The binder in this study is modelled on a patch of glucokinase made up of a glycine-rich loop, the helix that follows it, and a further stretch of loop and short helix. The surface is chemically mixed, with leucine, methionine and tyrosine side chains lying among charged residues and exposed backbone groups. All structures and binding effects described here come from computation, and none has been measured.

Target sequence: MELVVGIDIGGTKTKIGLVDAQGNSDFNTFFRTKEYPDFQNYLAQIVASIDELIAQLTTPYHMVGVGIGAPNASSKRGTIEHAANLPWKGSVPLVDELKKHIDLPIKLMNDASAAALGEMLFGNAKGMNDFIVITLGTGLGSGIVANGQLIEGFDGFAGELGHFDLTFGDGRLTGLGVDGGLEAYVSATGLKRTIMYMLSKHMDKSRFRAIAYNDLHGEDITKAAEEGDAIAIKAFEYTSKILGHALANFVTFTQPEAIFLLGGLTSSGKWIFDTTKQYMEKHLLKVYQGKVKLLSSGMHGKNAAILGAASLIWNEQ

Starting binder sequence: MDEFEEFLLDFLYRFYKKYGDLSDEEFEEKFEYYLNLQKENFHEKNAKVAEEFFNFYYKLFMKLR

This is the structural model for those sequences.
Amino acid sequence: MELVVGIDIGGTKTKIGLVDAQGNSDFNTFFRTKEYPDFQNYLAQIVASIDELIAQLTTPYHMVGVGIGAPNASSKRGTIEHAANLPWKGSVPLVDELKKHIDLPIKLMNDASAAALGEMLFGNAKGMNDFIVITLGTGLGSGIVANGQLIEGFDGFAGELGHFDLTFGDGRLTGLGVDGGLEAYVSATGLKRTIMYMLSKHMDKSRFRAIAYNDLHGEDITKAAEEGDAIAIKAFEYTSKILGHALANFVTFTQPEAIFLLGGLTSSGKWIFDTTKQYMEKHLLKVYQGKVKLLSSGMHGKNAAILGAASLIWNEQ
Amino acid sequence: MDEFEEFLLDFLYRFYKKYGDLSDEEFEEKFEYYLNLQKENFHEKNAKVAEEFFNFYYKLFMKLR
Repeated sequence: MELVVGIDIGGTKTKIGLVDAQGNSDFNTFFRTKEYPDFQNYLAQIVASIDELIAQLTTPYHMVGVGIGAPNASSKRGTIEHAANLPWKGSVPLVDELKKHIDLPIKLMNDASAAALGEMLFGNAKGMNDFIVITLGTGLGSGIVANGQLIEGFDGFAGELGHFDLTFGDGRLTGLGVDGGLEAYVSATGLKRTIMYMLSKHMDKSRFRAIAYNDLHGEDITKAAEEGDAIAIKAFEYTSKILGHALANFVTFTQPEAIFLLGGLTSSGKWIFDTTKQYMEKHLLKVYQGKVKLLSSGMHGKNAAILGAASLIWNEQ
Repeated sequence: MDEFEEFLLDFLYRFYKKYGDLSDEEFEEKFEYYLNLQKENFHEKNAKVAEEFFNFYYKLFMKLR
């Protein structure tokens, strides 16, 4: 049985799993990333977690390699670069340091790009050569596949569509990233800011007048919209309008046959998908109209982040 | 600066950009309208921070006009 170690490095959790060629990841674990502010102790915990999973195996196996998805990762350098949500500062030489402990091929890639490969190998993008994955979580990430190949860019940082400024400098001020960048509007954080703007400008009744900002969560906004909360509905409409327009622009770069929306914000269902599709079609050049599918992940009920990371190794074959 | 304070800064920046050229009376009327709206319609914890931000930037805006 051939297996790949898939590692998803997040600000809150580091997830690790053993993934076969079919995308089965029954052997997985996690630990809290911020419990390991010392990078060497973090590496030791990764190795210990891998050993723990291997010890649970009852059949002969061959470990092919280690695939790692992380924020701000350069596949070309093998480093994590200035990731604000991680405990380690500066340029983190993850691949080189981990190779001191693991004698296997190790690949590192930005988490959204890894998710695109996961969708291609184990999800709804199987057999597609041209598609875009957009991850909608705390921020906005993206991975771009063109001509059957993930677009990595010169230095491994292609696909930063969350930092694309559609406002030409007249957008939301932000303490992180690009002022006016798409992520400032279209993300869990962006949606929360939009709720507060709507509360400041509209007198409609809303449950959000009684919820402190730090206690506001995306699932509450979705539930409120389903229950007819006018502020939540306005916020989703505004968010979807901006996303739809942005997607229409992104189509002009690679002419994808599909765009996949992934991440926790997509649990809002039609509040994001239907409205975003409508606004995208309004802004598409005529030659693209009706030709771009807007799809959800095919990795439902699976460890999607682990599958994405493992795809870095499985895709090389 | 936390995420809510970033929201307030952005709100007040756009407020001034939109209304900064109004007469003193019209500007103050708009400023007090949004201050009261946030005070009455946000959770108490956020309303207090919003009032502090509005009061501080009112003085700055009156100097800039």

The binder is a helical minibinder of 65 residues, and its starting form has no reliably predicted position on the target. Each variant makes one replacement in the best design so far and is compared with that design.

## Asn46 to Ala

Replacing Asn46 with Ala, in the binder's third helix, has a negative predicted effect. Alanine generally suits a helix, but its methyl group cannot form the hydrogen bonds open to an amide. Neither design is placed reliably on the target, so the loss cannot be traced to a particular contact. Asn46 stays.

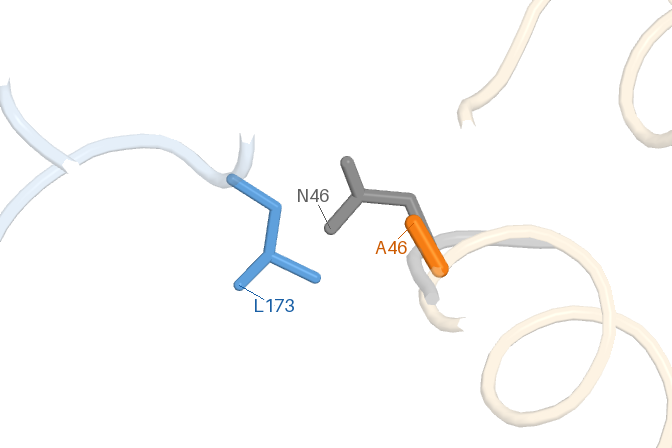
Asn46 to Ala, with the old binder laid onto the new pose, the old side chain in gray, the new one in orange and target Leu173 in blue. Throughout, dashed lines are the polar contacts of just the one model drawn; the text follows the consensus of the predictions, so the two can differ.

## Phe11 to Met

In the binder's first helix, Phe11 to Met is predicted to be neutral. A rigid aromatic ring gives way to a flexible chain that is still hydrophobic. The binding geometry is uncertain with either residue, and the starting design remains the best so far.

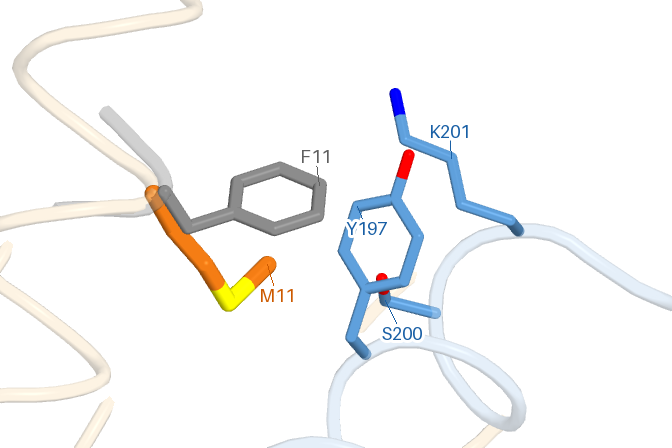
Phe11 to Met, shown with target Tyr197, Ser200 and Lys201.

## Tyr13 to Ile

Tyr13 to Ile, also in the binder's first helix, leaves the prediction about where it was. Isoleucine keeps some nonpolar bulk while giving up the ring and its hydroxyl. The exchange does not settle the binder onto a site, and it is not carried forward.

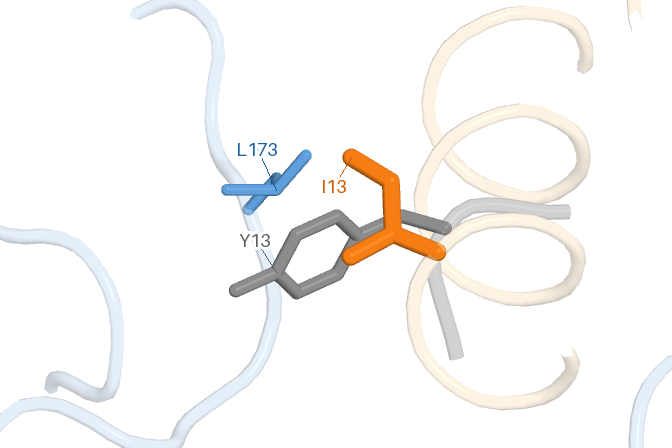
Tyr13 to Ile, shown with target Leu173.

## Tyr34 to Ser

The predicted effect of Tyr34 to Ser, in the binder's second helix, is negligible. Serine retains a hydroxyl but very little of tyrosine's volume. With no dependable interface before or after, this tolerance says little about what a bound helix would need. Tyr34 is retained.

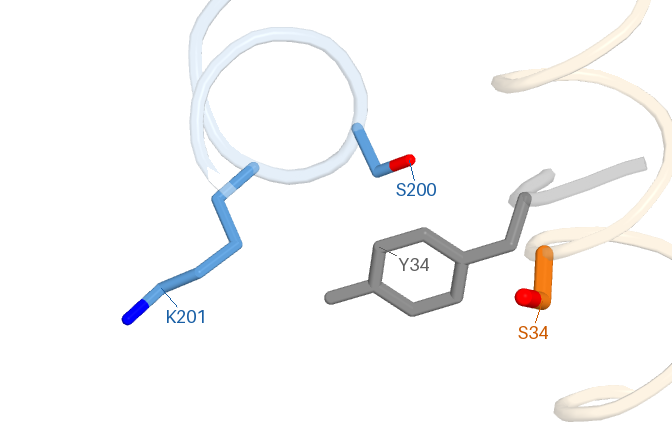
Tyr34 to Ser, with Ser200 and Lys201 of the target.

## Glu3 to Phe

For Glu3 to Phe, near the start of the binder's first helix, the predicted effect is negative. A carboxylate is exchanged for a large nonpolar ring. Acidic residues tend to stabilize the amino end of a helix and can pair with basic partners, so either role might be lost, although the placements are too uncertain to tell. The binder keeps Glu3.

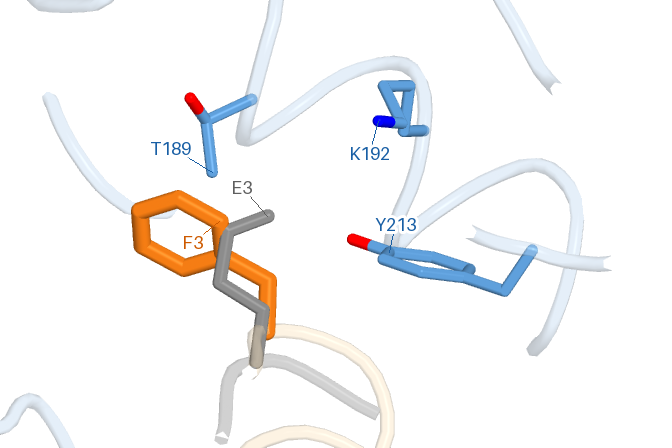
Glu3 to Phe, with target Thr189, Lys192 and Tyr213.

## Phe7 to Asn

One turn along the same helix, Phe7 to Asn has a negative predicted effect. Asparagine is smaller, polar and less inclined to form a helix. Lost hydrophobic surface is a plausible cause, but neither model supplies trustworthy contacts to confirm it. The replacement is dropped.

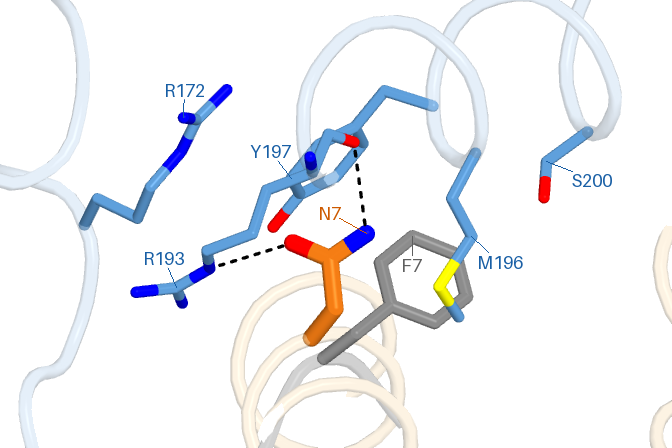
Phe7 to Asn, with target residues including Arg193, Met196 and Tyr197.

## Gln38 to Arg

Gln38 to Arg, in the binder's second helix, makes no appreciable difference to the prediction. The side chain becomes longer and gains a positive charge, yet the binder still lacks a well-defined position on the target. Gln38 remains.

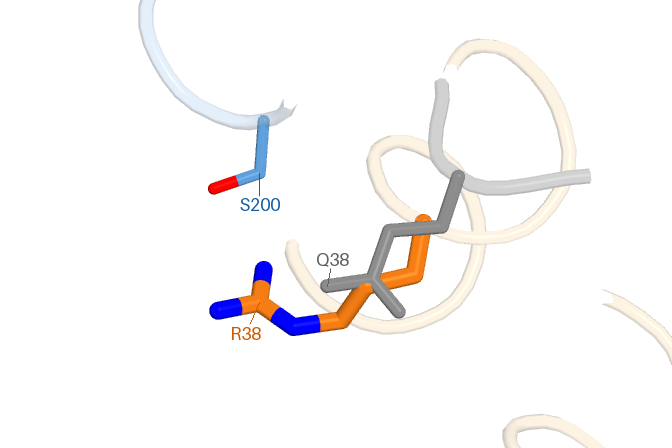
Gln38 to Arg, shown with target Ser200.

## Phe4 to Tyr

With Phe4 to Tyr in the binder's first helix, the predicted effect is neutral. This conservative replacement preserves the ring and adds a hydroxyl at its tip. No partner for that hydroxyl can be identified while the docking is unresolved, and Phe4 is kept.

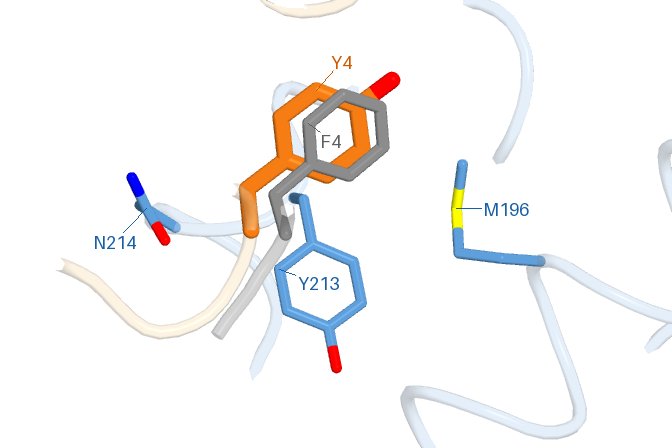
Phe4 to Tyr, with Met196, Tyr213 and Asn214 of the target.

## His43 to Lys

His43 to Lys, in the loop between the binder's second and third helices, is negative in its predicted effect. A compact, mostly uncharged ring becomes a long cationic chain. Shape or charge could be responsible, but there are no reliable contacts to distinguish them. His43 stays.

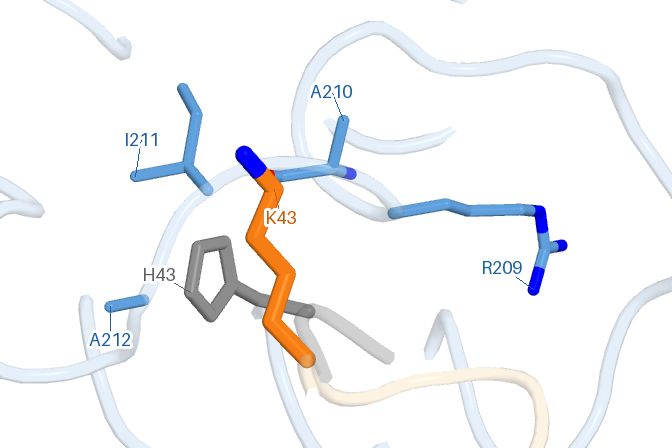
His43 to Lys, with target Arg209, Ala210, Ile211 and Ala212.

## Asn46 to Glu

The predicted effect of Asn46 to Glu, in the binder's third helix, is negative. Glutamate is one carbon longer and carries a charge. Since alanine also does worse, the position may prefer a polar group with asparagine's reach, an inference made without a settled complex to inspect. The variant is set aside.

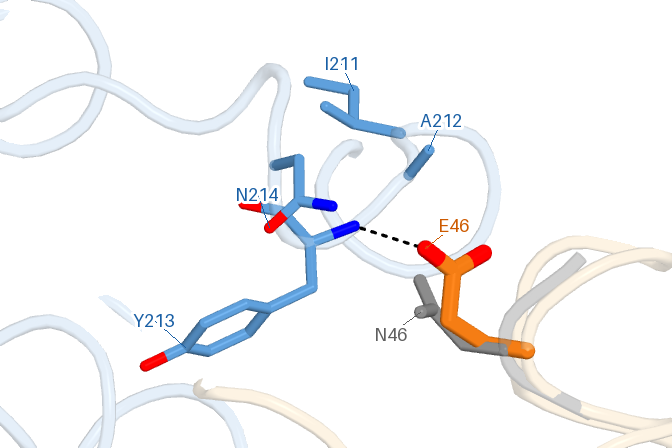
Asn46 to Glu, with target Ile211, Ala212, Tyr213 and Asn214.

## Tyr13 to Thr

Changing the binder's Tyr13 to Thr has essentially no predicted effect. Threonine is branched like isoleucine but smaller and more polar. Neither substitute at this first-helix position yields a credible binding geometry, and the starting sequence is still the best design so far.

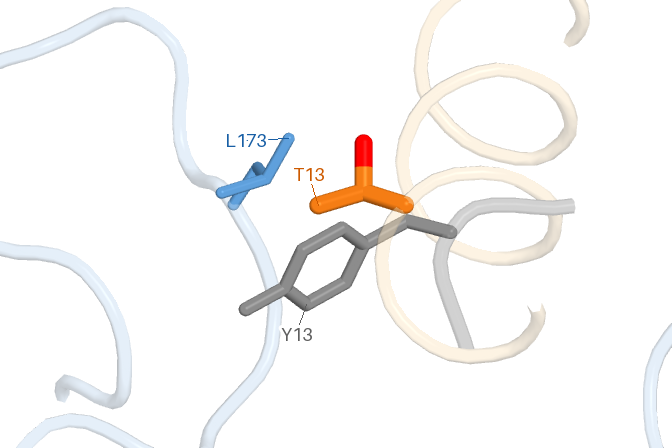
Tyr13 to Thr, shown with target Leu173.

## His43 to Ile

His43 to Ile, in the binder's loop, gives a negative predicted effect. The models again offer no firm contacts. Because a hydrophobic replacement and a charged one both fall short, histidine's flat ring or its particular hydrogen bonding may be what matters. Histidine is retained.

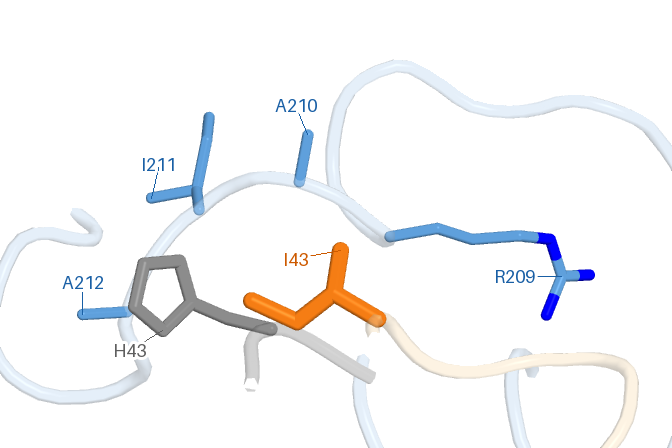
His43 to Ile, with the target stretch from Arg209 to Ala212.

## Asn41 to Gly

For Asn41 to Gly, at the end of the binder's second helix, the predicted effect is strongly positive. The binder, previously unplaced, now takes up a defined position on the target. Gly41 itself makes only glancing contact with target Leu199 and Arg209, too little to explain so large a gain.

The cause may lie in what glycine permits. Having no side chain, it allows a close approach and readily adopts the backbone angles that end a helix, which could help the adjoining loop fit the target. This variant becomes the best design so far.

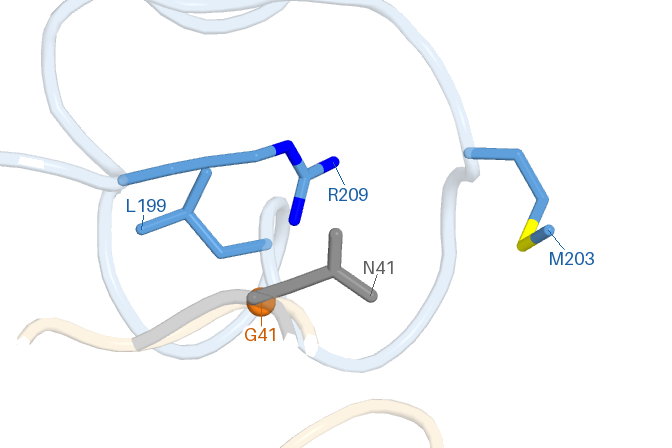
Asn41 to Gly, with target Leu199, Met203 and Arg209.

## Glu6 to Ile

Glu6 to Ile, in the first helix of the Gly41 binder, has a positive predicted effect. The glutamate forms a hydrogen bond to the backbone of target Gly175, whereas isoleucine rests against neighbouring Thr174. An exposed hydrogen bond competes with water and may be worth little, while a branched hydrocarbon can cover the nonpolar part of a threonine. That trade plausibly accounts for the gain, and Ile6 is carried forward with Gly41.

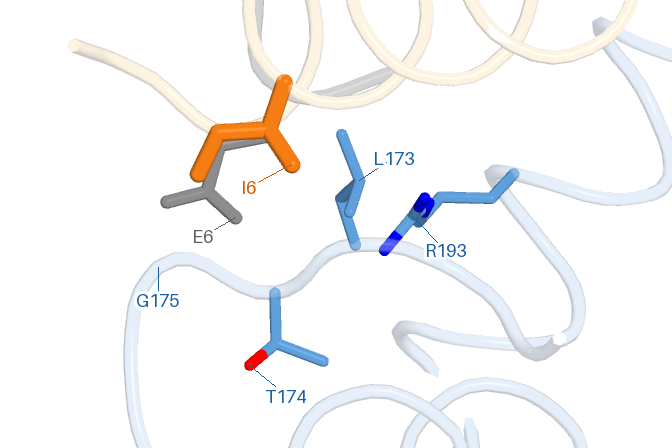
Glu6 to Ile, with target Leu173, Thr174, Gly175 and Arg193.

## Leu37 to Met

In the binder's second helix, the predicted effect of Leu37 to Met is positive. Leucine lies against target Ser200 and Met203. Methionine keeps both contacts and also reaches target Lys201 and His202. Its longer, unbranched chain probably follows the surface more closely where the target helix turns into a loop. Met37 joins Ile6 and Gly41 in the best design so far.

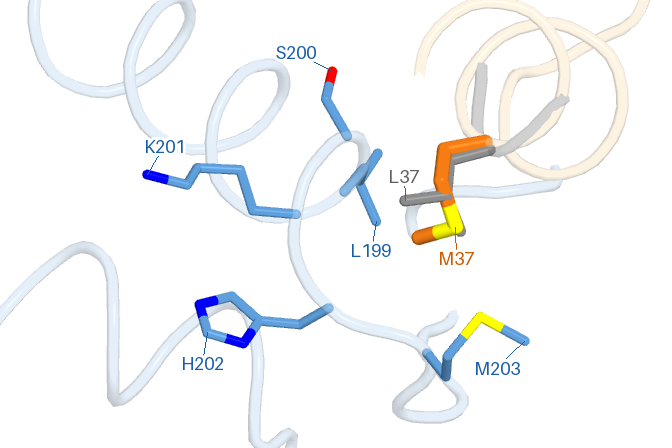
Leu37 to Met, with the target stretch from Leu199 to Met203.

## Asn46 to Asp

Asn46 to Asp, in the binder's third helix, is neutral in the prediction. Both residues touch target Tyr213 and form a hydrogen bond to its backbone, and aspartate adds a contact with target Ala212 to no evident benefit. Their nearly identical shapes may explain the tolerance. This agrees with the poorer results for alanine and glutamate, although those come from the starting design. Asn46 is kept.

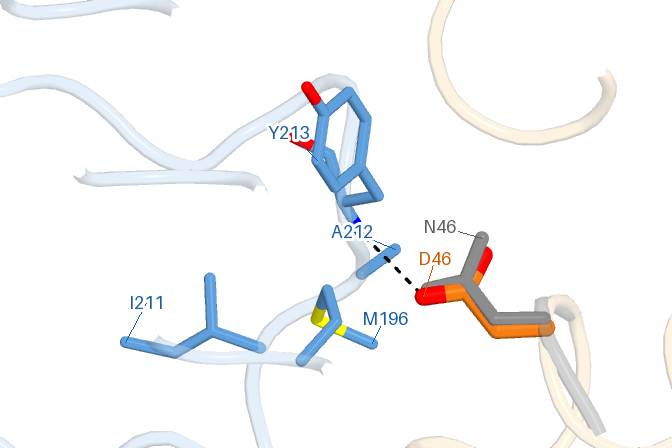
Asn46 to Asp, with target Met196, Ile211, Ala212 and Tyr213.

## The resulting interface

The best design overall combines Glu6 to Ile, Leu37 to Met and Asn41 to Gly. Its predicted binding is far better than that of the starting design, and its interface is modelled with confidence.

Final binder sequence: MDEFEIFLLDFLYRFYKKYGDLSDEEFEEKFEYYLNMQKEGFHEKNAKVAEEFFNFYYKLFMKLR

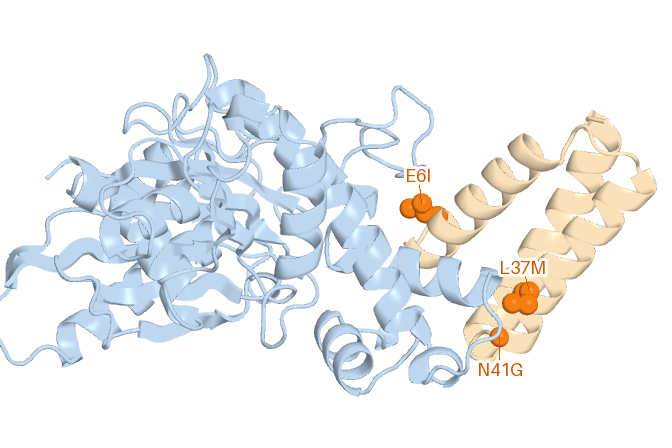
The whole final complex, with the target in pale blue, the binder in pale orange and the side chains that differ from the start as orange spheres.

The predictions favor a binder that covers the target helix with aromatic side chains. Binder Phe4, Phe7, Phe11 and Phe42 together meet target Met196, Tyr197, Leu199 and Ser200, with Phe4 also reaching Tyr213. To one side, binder Ile6, Leu9 and Tyr13 cover Leu173 and Thr174 in the target loop. To the other, a flexible methionine at binder position 37 fits the end of the target helix.

Around this nonpolar centre, the modelled interface pairs opposite charges. Binder Glu3 and Asp10 form salt bridges with target Lys192 and Arg193 respectively, while binder Arg14 and Lys17 both pair with target Asp170. Binder Gln38 adds a hydrogen bond to target Ser200. Of the charged positions named here, only Glu3 is tested by replacement, so the case for the others rests on the structure alone.

The largest predicted gain comes from glycine at binder position 41. In the final model its backbone forms a hydrogen bond to target Arg209, and binder His43 bonds to the same residue, backbone to backbone, while lying along target Ala210 to Ala212. The predictions therefore favor glycine at 41, histidine at 43 and a short polar residue, Asn or Asp, at 46. They disfavor Phe in place of the acid at 3, Asn in place of the ring at 7, Lys or Ile at 43, and Ala or Glu at 46, with the caution that these penalties all arise in designs whose position on the target is uncertain.